User: The target is a methyltransferase from Actinomycetes: GLEERADASASFIALNPPFHSGAALTAAIAERLFADAARVLAPGGQLWCVWNSPLRYRATLERVVGPTHQVSRDPKFTVTVSTKR

The starting antibody Fv, with its heavy (HC) and light (LC) chains each numbered sequentially, is: VH: QVQLQQSGAELVKPGASVKLSCKASGYTFTDYYMNWVRQRPEQGLEWIGWISIRRDKPQYNEKFKGKATLTTDTSSSTAYMQLSRLTSEDSAVYFCARSFGFRPMEYWGQGTLVTVSA VL: DIVMTQSPATLSVTPGDRVSLSCRASQSILYAVHWYQQKSHESPRLLIKYASSLESGIPSRFSGSGSGSDFTLSINSVEPEDVGVYYCQNGKELPLTFGAGTKLELK

In silico complex, binder last:
């Protein structure tokens, strides 16, 4: 996993946060994954995320990683790209 | 208003070096990357490289390593590109362009024409 | 390096035409394609970001679509001021690369 990677060692990360068991647990797992990704990304690097559209991670990504742009959304999946501060 | 003001046209001899400047205003210079892009006559756009201003860390298109050197002066909000050992193949318009990392180049300078002539 | 291949090289049109410009990446770049317009003697101008997101201030007759490796820029009713060269750009990985451009001209 990302915990084995050095800080600021990647310019590109792709994530598909799990959709599972309870909204609070799902959100907590996703936020941890975003924080790990932010640590591993070099400044200016990009995190691409795909998640189930009912979930709302844009604000979390904006806060944890950086400016976040929604590049695609349909009823099932949302795709975003975040650029690390 | 975001503005990128580039230095004036250059006429230089083969073998010489030239240092182009790109003065930024209207935003926090250190929050962004400065890209440099070449456009040779009747040809398309070529990415030369970019520099993370905050980290003072350039990355180059391999094609331009040894040709281009990117630097900055944060006190004057100015990015520089030095081109060395110029040949006629280096005659082109050179643009600076601001981006936030891998996000697209939203703002461009007006370009600097470099002409290499014997 | 990711090669961006644009077609056609030149497109001659009449005002009011609907046109489509093709851009193909040599490998998947997800949605990380950006489109720029360059008019004669001007700097490039960002039109479309991330395949389909229209940049602020760009007329709504411009649109973008596609994902993966096949992308399209469309102009639903060409106007005379649209004359120029259109470039697609790989924004997924370094080196950043541009297509060779499509020149849009009036008949």
């Amino acid at each position: 996993g990302l915990e084995e990677r050095a800080d600021a060692s990647a310019s590109f990360i792709a994530l598909n946060p799990p959709f599972h068991s309870g909204a609070a647990l799902t959100a907590a797992i996703a936020e941890r994954l975003f924080a790990d990704a932010a640590r591993v990304l070099a400044p200016g690097g990009q995190l691409w995320c795909v998640w189930n559209s009912p979930l709302r991670y844009r604000a979390t990504l904006e806060r944890v990683v950086g400016p976040t742009h929604q590049v695609s959304r349909d009823p099932k999946f949302t795709v975003t790209v975040s650029t690390k501060r | 208003q975001v503005q990128l003001q580039q230095s004036g046209a250059e006429l230089v001899k083969p073998g010489a070096s030239v240092k182009l400047s790109c003065k930024a205003s209207g935003y926090t210079f250190t929050d962004y990357y400065m890209n440099w892009v070449r456009q040779r006559p009747e040809q398309g756009l070529e990415w030369i490289g970019w520099i993370s201003i905050r980290r003072d860390k350039p990355q180059y298109n391999e094609k331009f390593k040894g040709k281009a050197t990117l630097t900055t002066d944060t006190s004057s909000s100015t990015a520089y590109m030095q081109l060395s050992r110029l040949t006629s193949e280096d005659s082109a318009v050179y643009f600076c362009a601001r981006s936030f990392g891998f996000r697209p180049m939203e703002y461009w300078g007006q370009g600097t024409l470099v002409t290499v002539s014997a | 390096d990711i090669v961006m291949t644009q077609s056609p090289a030149t497109l001659s049109v009449t005002p009011g035409d609907r046109v489509s410009l093709s851009c193909r990446a040599s490998q998947s770049i997800l949605y990380a394609v950006h489109w720029y317009q360059q008019k004669s003697h001007e700097s490039p101008r960002l039109l479309i970001k991330y395949a389909s997101s229209l940049e602020s201030g760009i007329p709504s007759r411009f649109s973008g679509s596609g994902s993966g490796s096949d992308f399209t820029l469309s102009i639903n009713s060409v106007e005379p001021e649209d004359v120029g060269v259109y470039y697609c750009q790989n924004g997924k990985e370094l080196p950043l690369t541009f297509g060779a451009g499509t020149k849009l001209e009036l008949k």

All structures and effects on binding here are computed, not measured.

What does HC S52N do? The serine, in CDR-H2, has no steady contact with the target.

Expert: The mutant scores about level with the starting design, which remains the current lead. The asparagine only grazes target P43, probably too lightly to matter, and a new backbone hydrogen bond from LC G91 to target Q46 brings no clear gain.

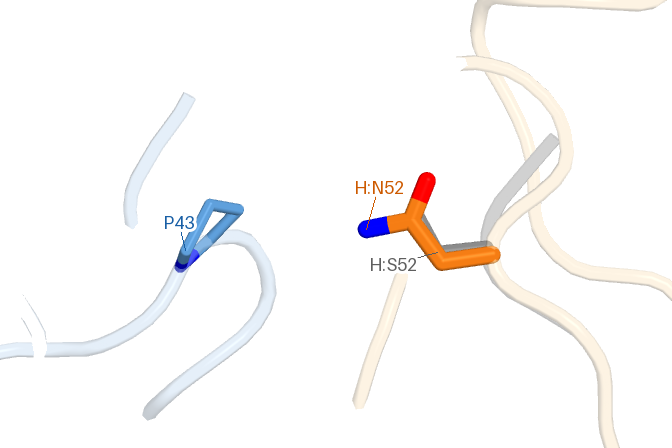
HC S52N beside target P43, with the old side chain in gray, the new one in orange and target residues in blue. Only one of the repeated predictions is pictured each time, with dashes for its possible hydrogen bonds; the text goes by what most predictions agree on, which may be fewer bonds.

User: LC Y50, in CDR-L2, rests against target W48, H69, V71 and V81. How does LC Y50F fare?

Expert: It scores far below the current lead, and the binder has no reliable predicted placement. Only the hydroxyl is removed, and the tyrosine's packing contacts do not explain so large a drop.

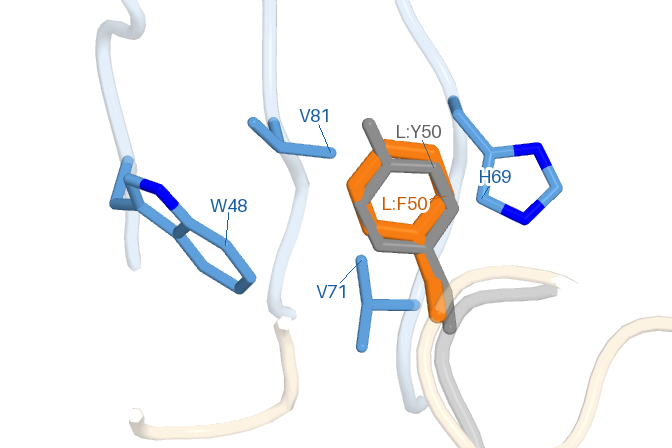
LC Y50F with target W48, H69, V71 and V81.

User: What about HC G101I? This CDR-H3 glycine lightly brushes target G44 and T83.

Expert: This mutant also falls far below the current lead, with no dependable model of the complex. A branched side chain may not fit so close to the target, or the loop may need glycine's backbone freedom.

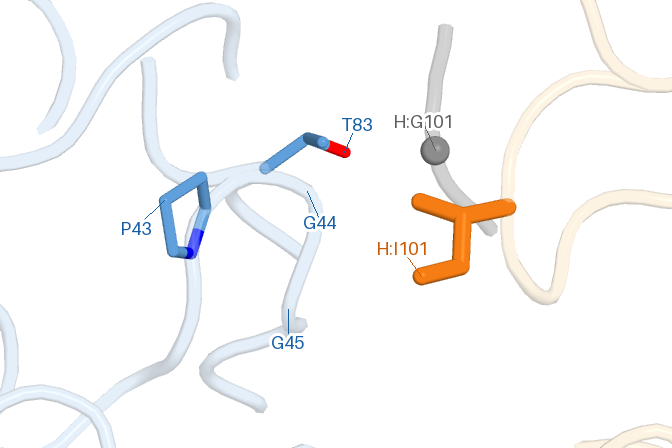
HC G101I with target P43, G44, G45 and T83.

User: Next in that loop, HC F102 packs against target S11 and Q46, and its backbone hydrogen-bonds to that of target G44. What happens with HC F102L?

Expert: The score is below the current lead's. The mutant's placement is too uncertain to read contacts from, but leucine may cover this surface less well than a flat aromatic ring.

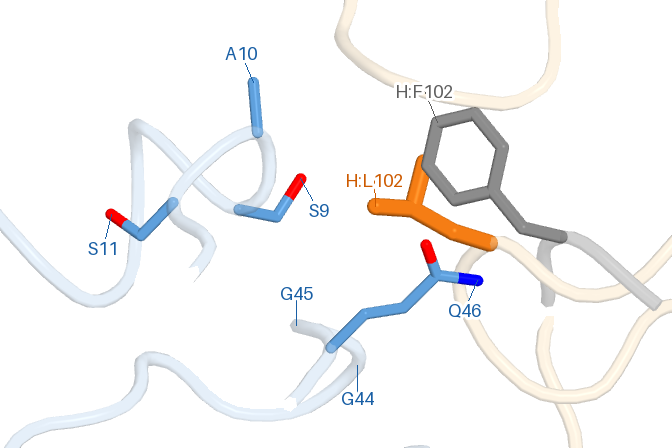
HC F102L near target S11, G44, G45 and Q46.

User: Suppose HC F102Y is paired with HC R103E. The phenylalanine has those same contacts, and the arginine lies against target T83.

Expert: The pair scores above the current lead and takes its place, so both edits carry forward. HC Y102 keeps the old contacts and adds target G45. HC E103 still packs against target T83 and now hydrogen-bonds to it and to target H69. Target Q46 also changes partners, gaining a hydrogen bond from LC Y50 and losing its backbone bond with LC K92.

A carboxylate can accept hydrogen bonds from histidine and threonine, which plausibly suits this spot, though this mutant alone cannot divide the credit between the edits.

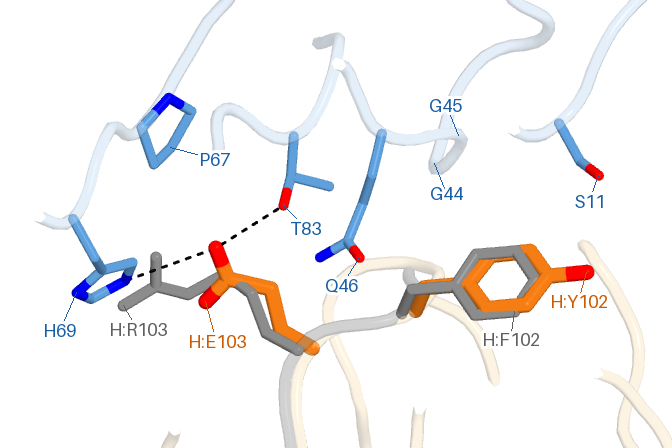
HC F102Y and HC R103E with target S11, G44, G45, Q46, H69 and T83.

User: Also in CDR-H3, HC F100 sits against target P67, T83 and R85, while HC G101 just reaches target G44. What comes of HC F100N with HC G101Y?

Expert: Together they score far below the current lead and yield no trustworthy pose. Losing the ring at HC 100, crowding HC 101 or both could be responsible.

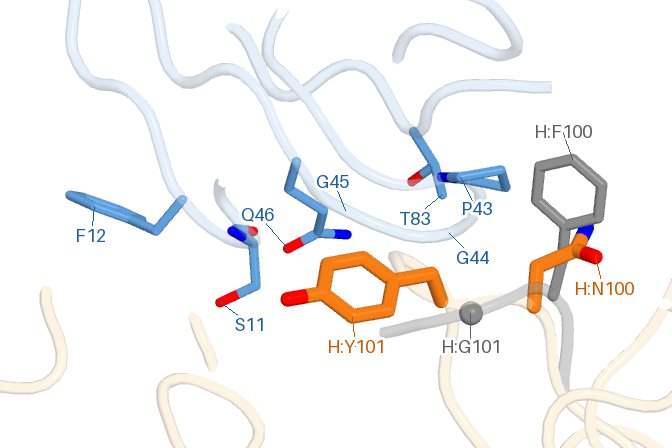
HC F100N and HC G101Y overlaid on the earlier design's pose, near target P43, G44, G45, Q46 and T83.

User: LC Y50 now hydrogen-bonds to target Q46 as well as packing against W48, H69, V71 and V81. How does LC Y50K compare?

Expert: It comes in below the current lead. The lysine makes only glancing contact with target T83, and the binder shifts. HC R55 moves from target P43 to A8, HC F100 moves from target P67 to P43, and HC Y33 trades its hydrogen bond to target P43 for packing. A flexible, charged chain seems a poor substitute for a ring on this largely hydrophobic patch.

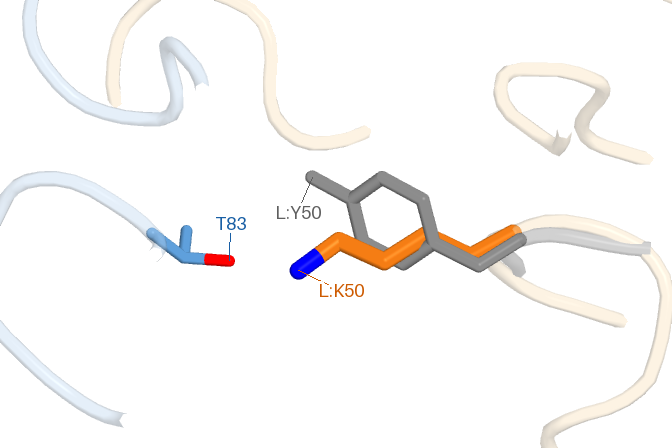
LC Y50K with target T83, the old binder overlaid on the new pose.

User: And HC S52N on the current lead, where the serine again has no stable target contact?

Expert: The score is essentially unchanged, and the serine stays. As before, the asparagine merely skims target P43.

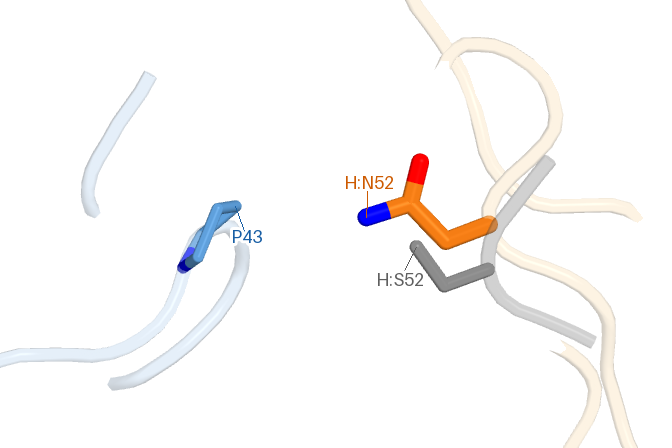
HC S52N next to target P43.

User: What does LC Y50F do in this background, where the tyrosine both packs and bonds to target Q46?

Expert: It scores below the current lead. The ring still meets target W48, H69, V71 and V81, but the hydrogen bond is gone. That loss may contribute, yet it cannot be the whole explanation, because the same edit also hurts the starting design, which lacks the bond.

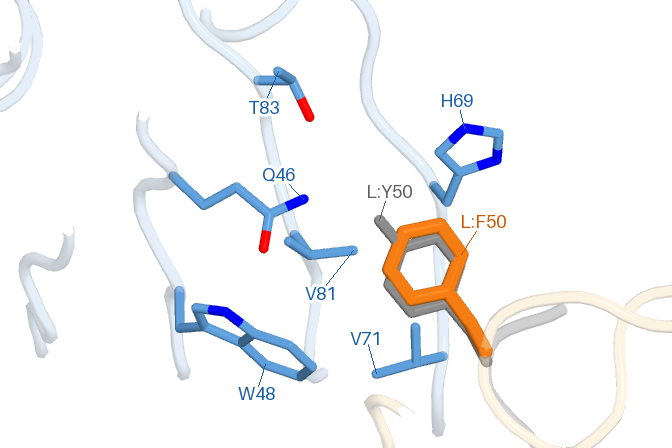
LC Y50F with target Q46, W48, H69, V71 and V81.

User: How about HC F100W, enlarging the ring that touches target P67, T83 and R85?

Expert: Tryptophan puts the design below the current lead. It touches the same residues, so the contacts give no explanation. The larger ring may simply fit less comfortably.

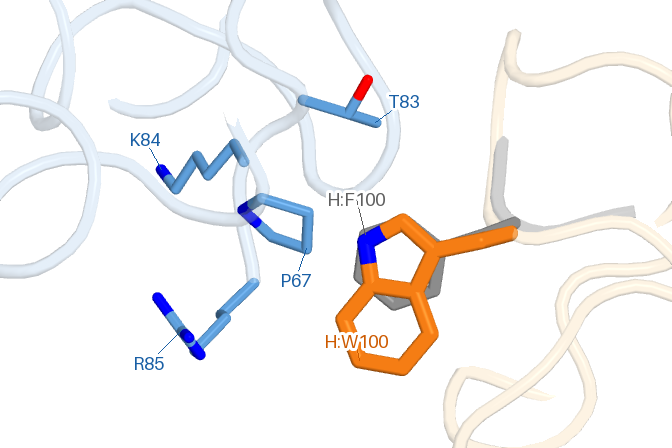
HC F100W with target P67, T83, K84 and R85.

User: HC Y33, in CDR-H1, hydrogen-bonds to the backbone of target P43. What is the effect of HC Y33R?

Expert: The mutant is about on a par with the current lead, and the edit is not kept. Arginine bonds to the same backbone, so one donor apparently stands in for another.

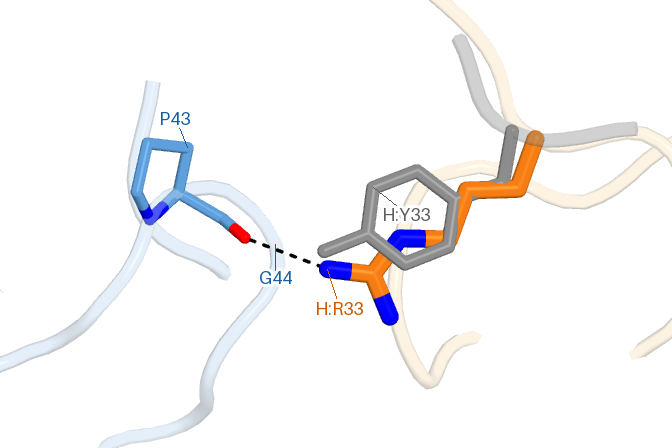
HC Y33R with target P43 and G44.

User: HC Y102 contacts target S11, G44, G45 and Q46, and HC E103 hydrogen-bonds to target H69 and T83. What if HC Y102F and HC E103I come together?

Expert: They land far below the current lead, and the complex cannot be modelled with confidence. Isoleucine's side chain cannot make the glutamate's hydrogen bonds, which is a likely cause, although the missing tyrosine hydroxyl may also count.

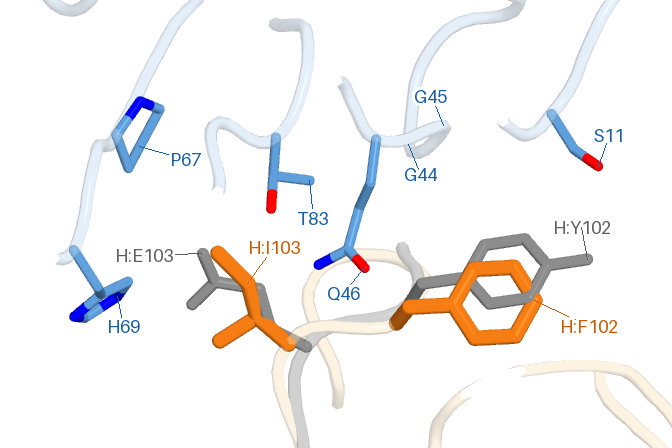
HC Y102F and HC E103I overlaid on the earlier design's pose, with target S11, G44, G45, Q46, H69 and T83.

User: In the current lead, LC S53 in CDR-L2 makes only faint contact with target Q70. How does LC S53L do?

Expert: It scores above the current lead and is carried forward. The leucine packs against target H69. Its larger nonpolar side chain probably extends the surface already covered by LC Y50.

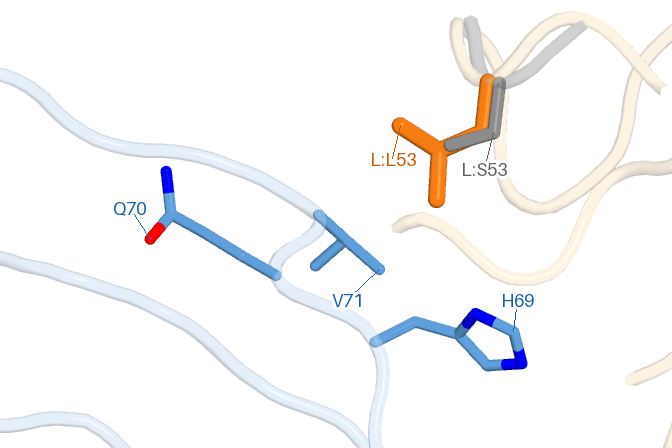
LC S53L with target H69, Q70 and V71.

User: What about HC E103R, which restores the original arginine in place of the glutamate bonded to target H69 and T83?

Expert: That reversal scores far below the current lead, with no reliable pose. Because HC Y102 stays in place, it isolates position 103 and shows that glutamate matters to the prediction in this background. Arginine is longer, positive and a hydrogen-bond donor, whereas this site appears to favor an acceptor.

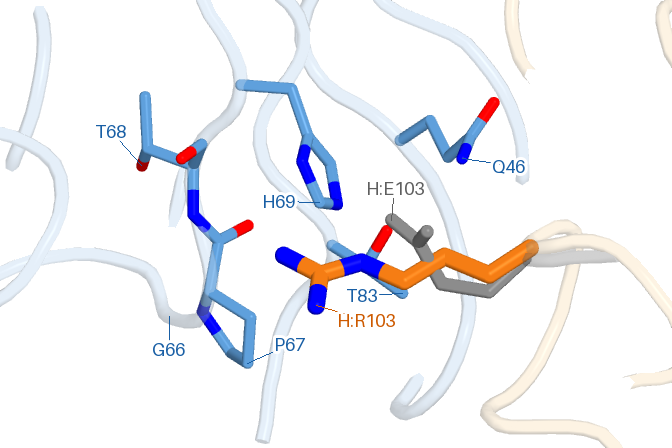
HC E103R overlaid on the earlier design's pose, near target Q46, P67, H69 and T83.

User: HC F100 now lies against target P67, T83, K84 and R85, and the framework residue LC K49 grazes target H69. How does HC F100H with LC K49L turn out?

Expert: The combination scores below the current lead. The histidine keeps target P67 and T83 but loses K84 and R85, while the leucine still hardly reaches target H69. HC E103 gains a hydrogen bond to target Q46. Reduced packing by the smaller, more polar ring is a plausible cause, but the LC edit cannot be ruled out.

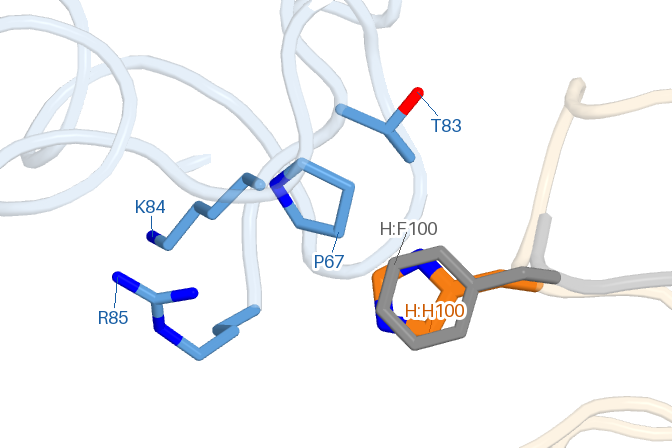
HC F100H with target P67, T83, K84 and R85.

User: What happens with HC Y33F, where the tyrosine hydrogen-bonds to the backbone of target P43?

Expert: This mutant scores above the current lead and replaces it. The hydrogen bond disappears, and the phenylalanine only brushes target P43 and G44, so the contacts do not account for the gain. With arginine keeping the bond to no advantage, that bond seems dispensable.

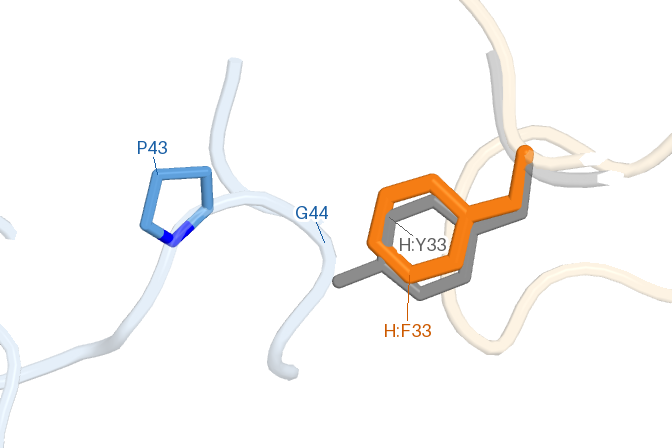
HC Y33F with target P43 and G44.

User: LC K92, in CDR-L3, leans on target F12. What does LC K92I change?

Expert: It scores roughly even with the current lead, so the lysine stays. Isoleucine keeps target F12, adds W48 and makes a backbone hydrogen bond to Q46. Elsewhere, HC F33 settles against target G44 and LC Y50 loses its bond to target Q46. The gains and the loss may offset each other.

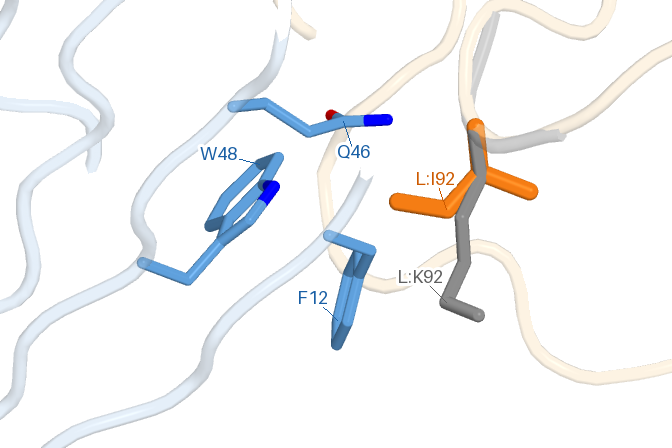
LC K92I with target F12, Q46 and W48.

User: Which design is best overall?

Expert: The one carrying HC Y33F, HC F102Y, HC R103E and LC S53L. It scores far above the starting design, and its interface is predicted with moderate confidence. Its sequence is: VH: QVQLQQSGAELVKPGASVKLSCKASGYTFTDYFMNWVRQRPEQGLEWIGWISIRRDKPQYNEKFKGKATLTTDTSSSTAYMQLSRLTSEDSAVYFCARSFGYEPMEYWGQGTLVTVSA VL: DIVMTQSPATLSVTPGDRVSLSCRASQSILYAVHWYQQKSHESPRLLIKYASLLESGIPSRFSGSGSGSDFTLSINSVEPEDVGVYYCQNGKELPLTFGAGTKLELK

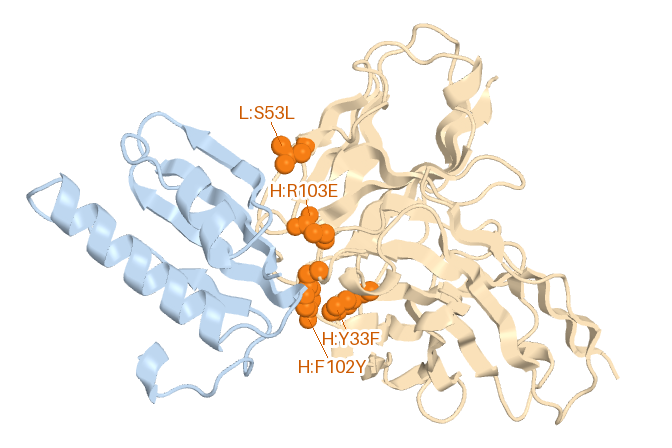
The whole final complex, with the target in pale blue, the binder in pale orange and the side chains that differ from the start as orange spheres.

User: What does this target want from a binder?

Expert: The predictions favor aromatic and nonpolar side chains across the target's strands, together with well-placed hydrogen bonds. In CDR-H3, that means phenylalanine at HC 100 against target P67 and T83 to R85, glycine at HC 101, an aromatic ring at HC 102 with its backbone bonded to target G44, and glutamate at HC 103 for target H69 and T83. Phenylalanine is preferred at HC 33, for unclear reasons.

On the light chain, they favor tyrosine at LC 50 over target W48, H69, V71 and V81, and leucine at LC 53 against target H69. LC L30, Y31 and A32 also cover target W48, and HC R55 meets target P43, though no mutant tests them. HC 52 and LC 92 tolerate the edits tried without benefit.

The predictions argue against replacing LC Y50, even with phenylalanine, and against bulk at HC 101, tryptophan at HC 100, leucine at HC 102 and arginine at HC 103. Polar residues at HC 100 and isoleucine at HC 103 also look unfavorable, although that evidence comes only from paired edits.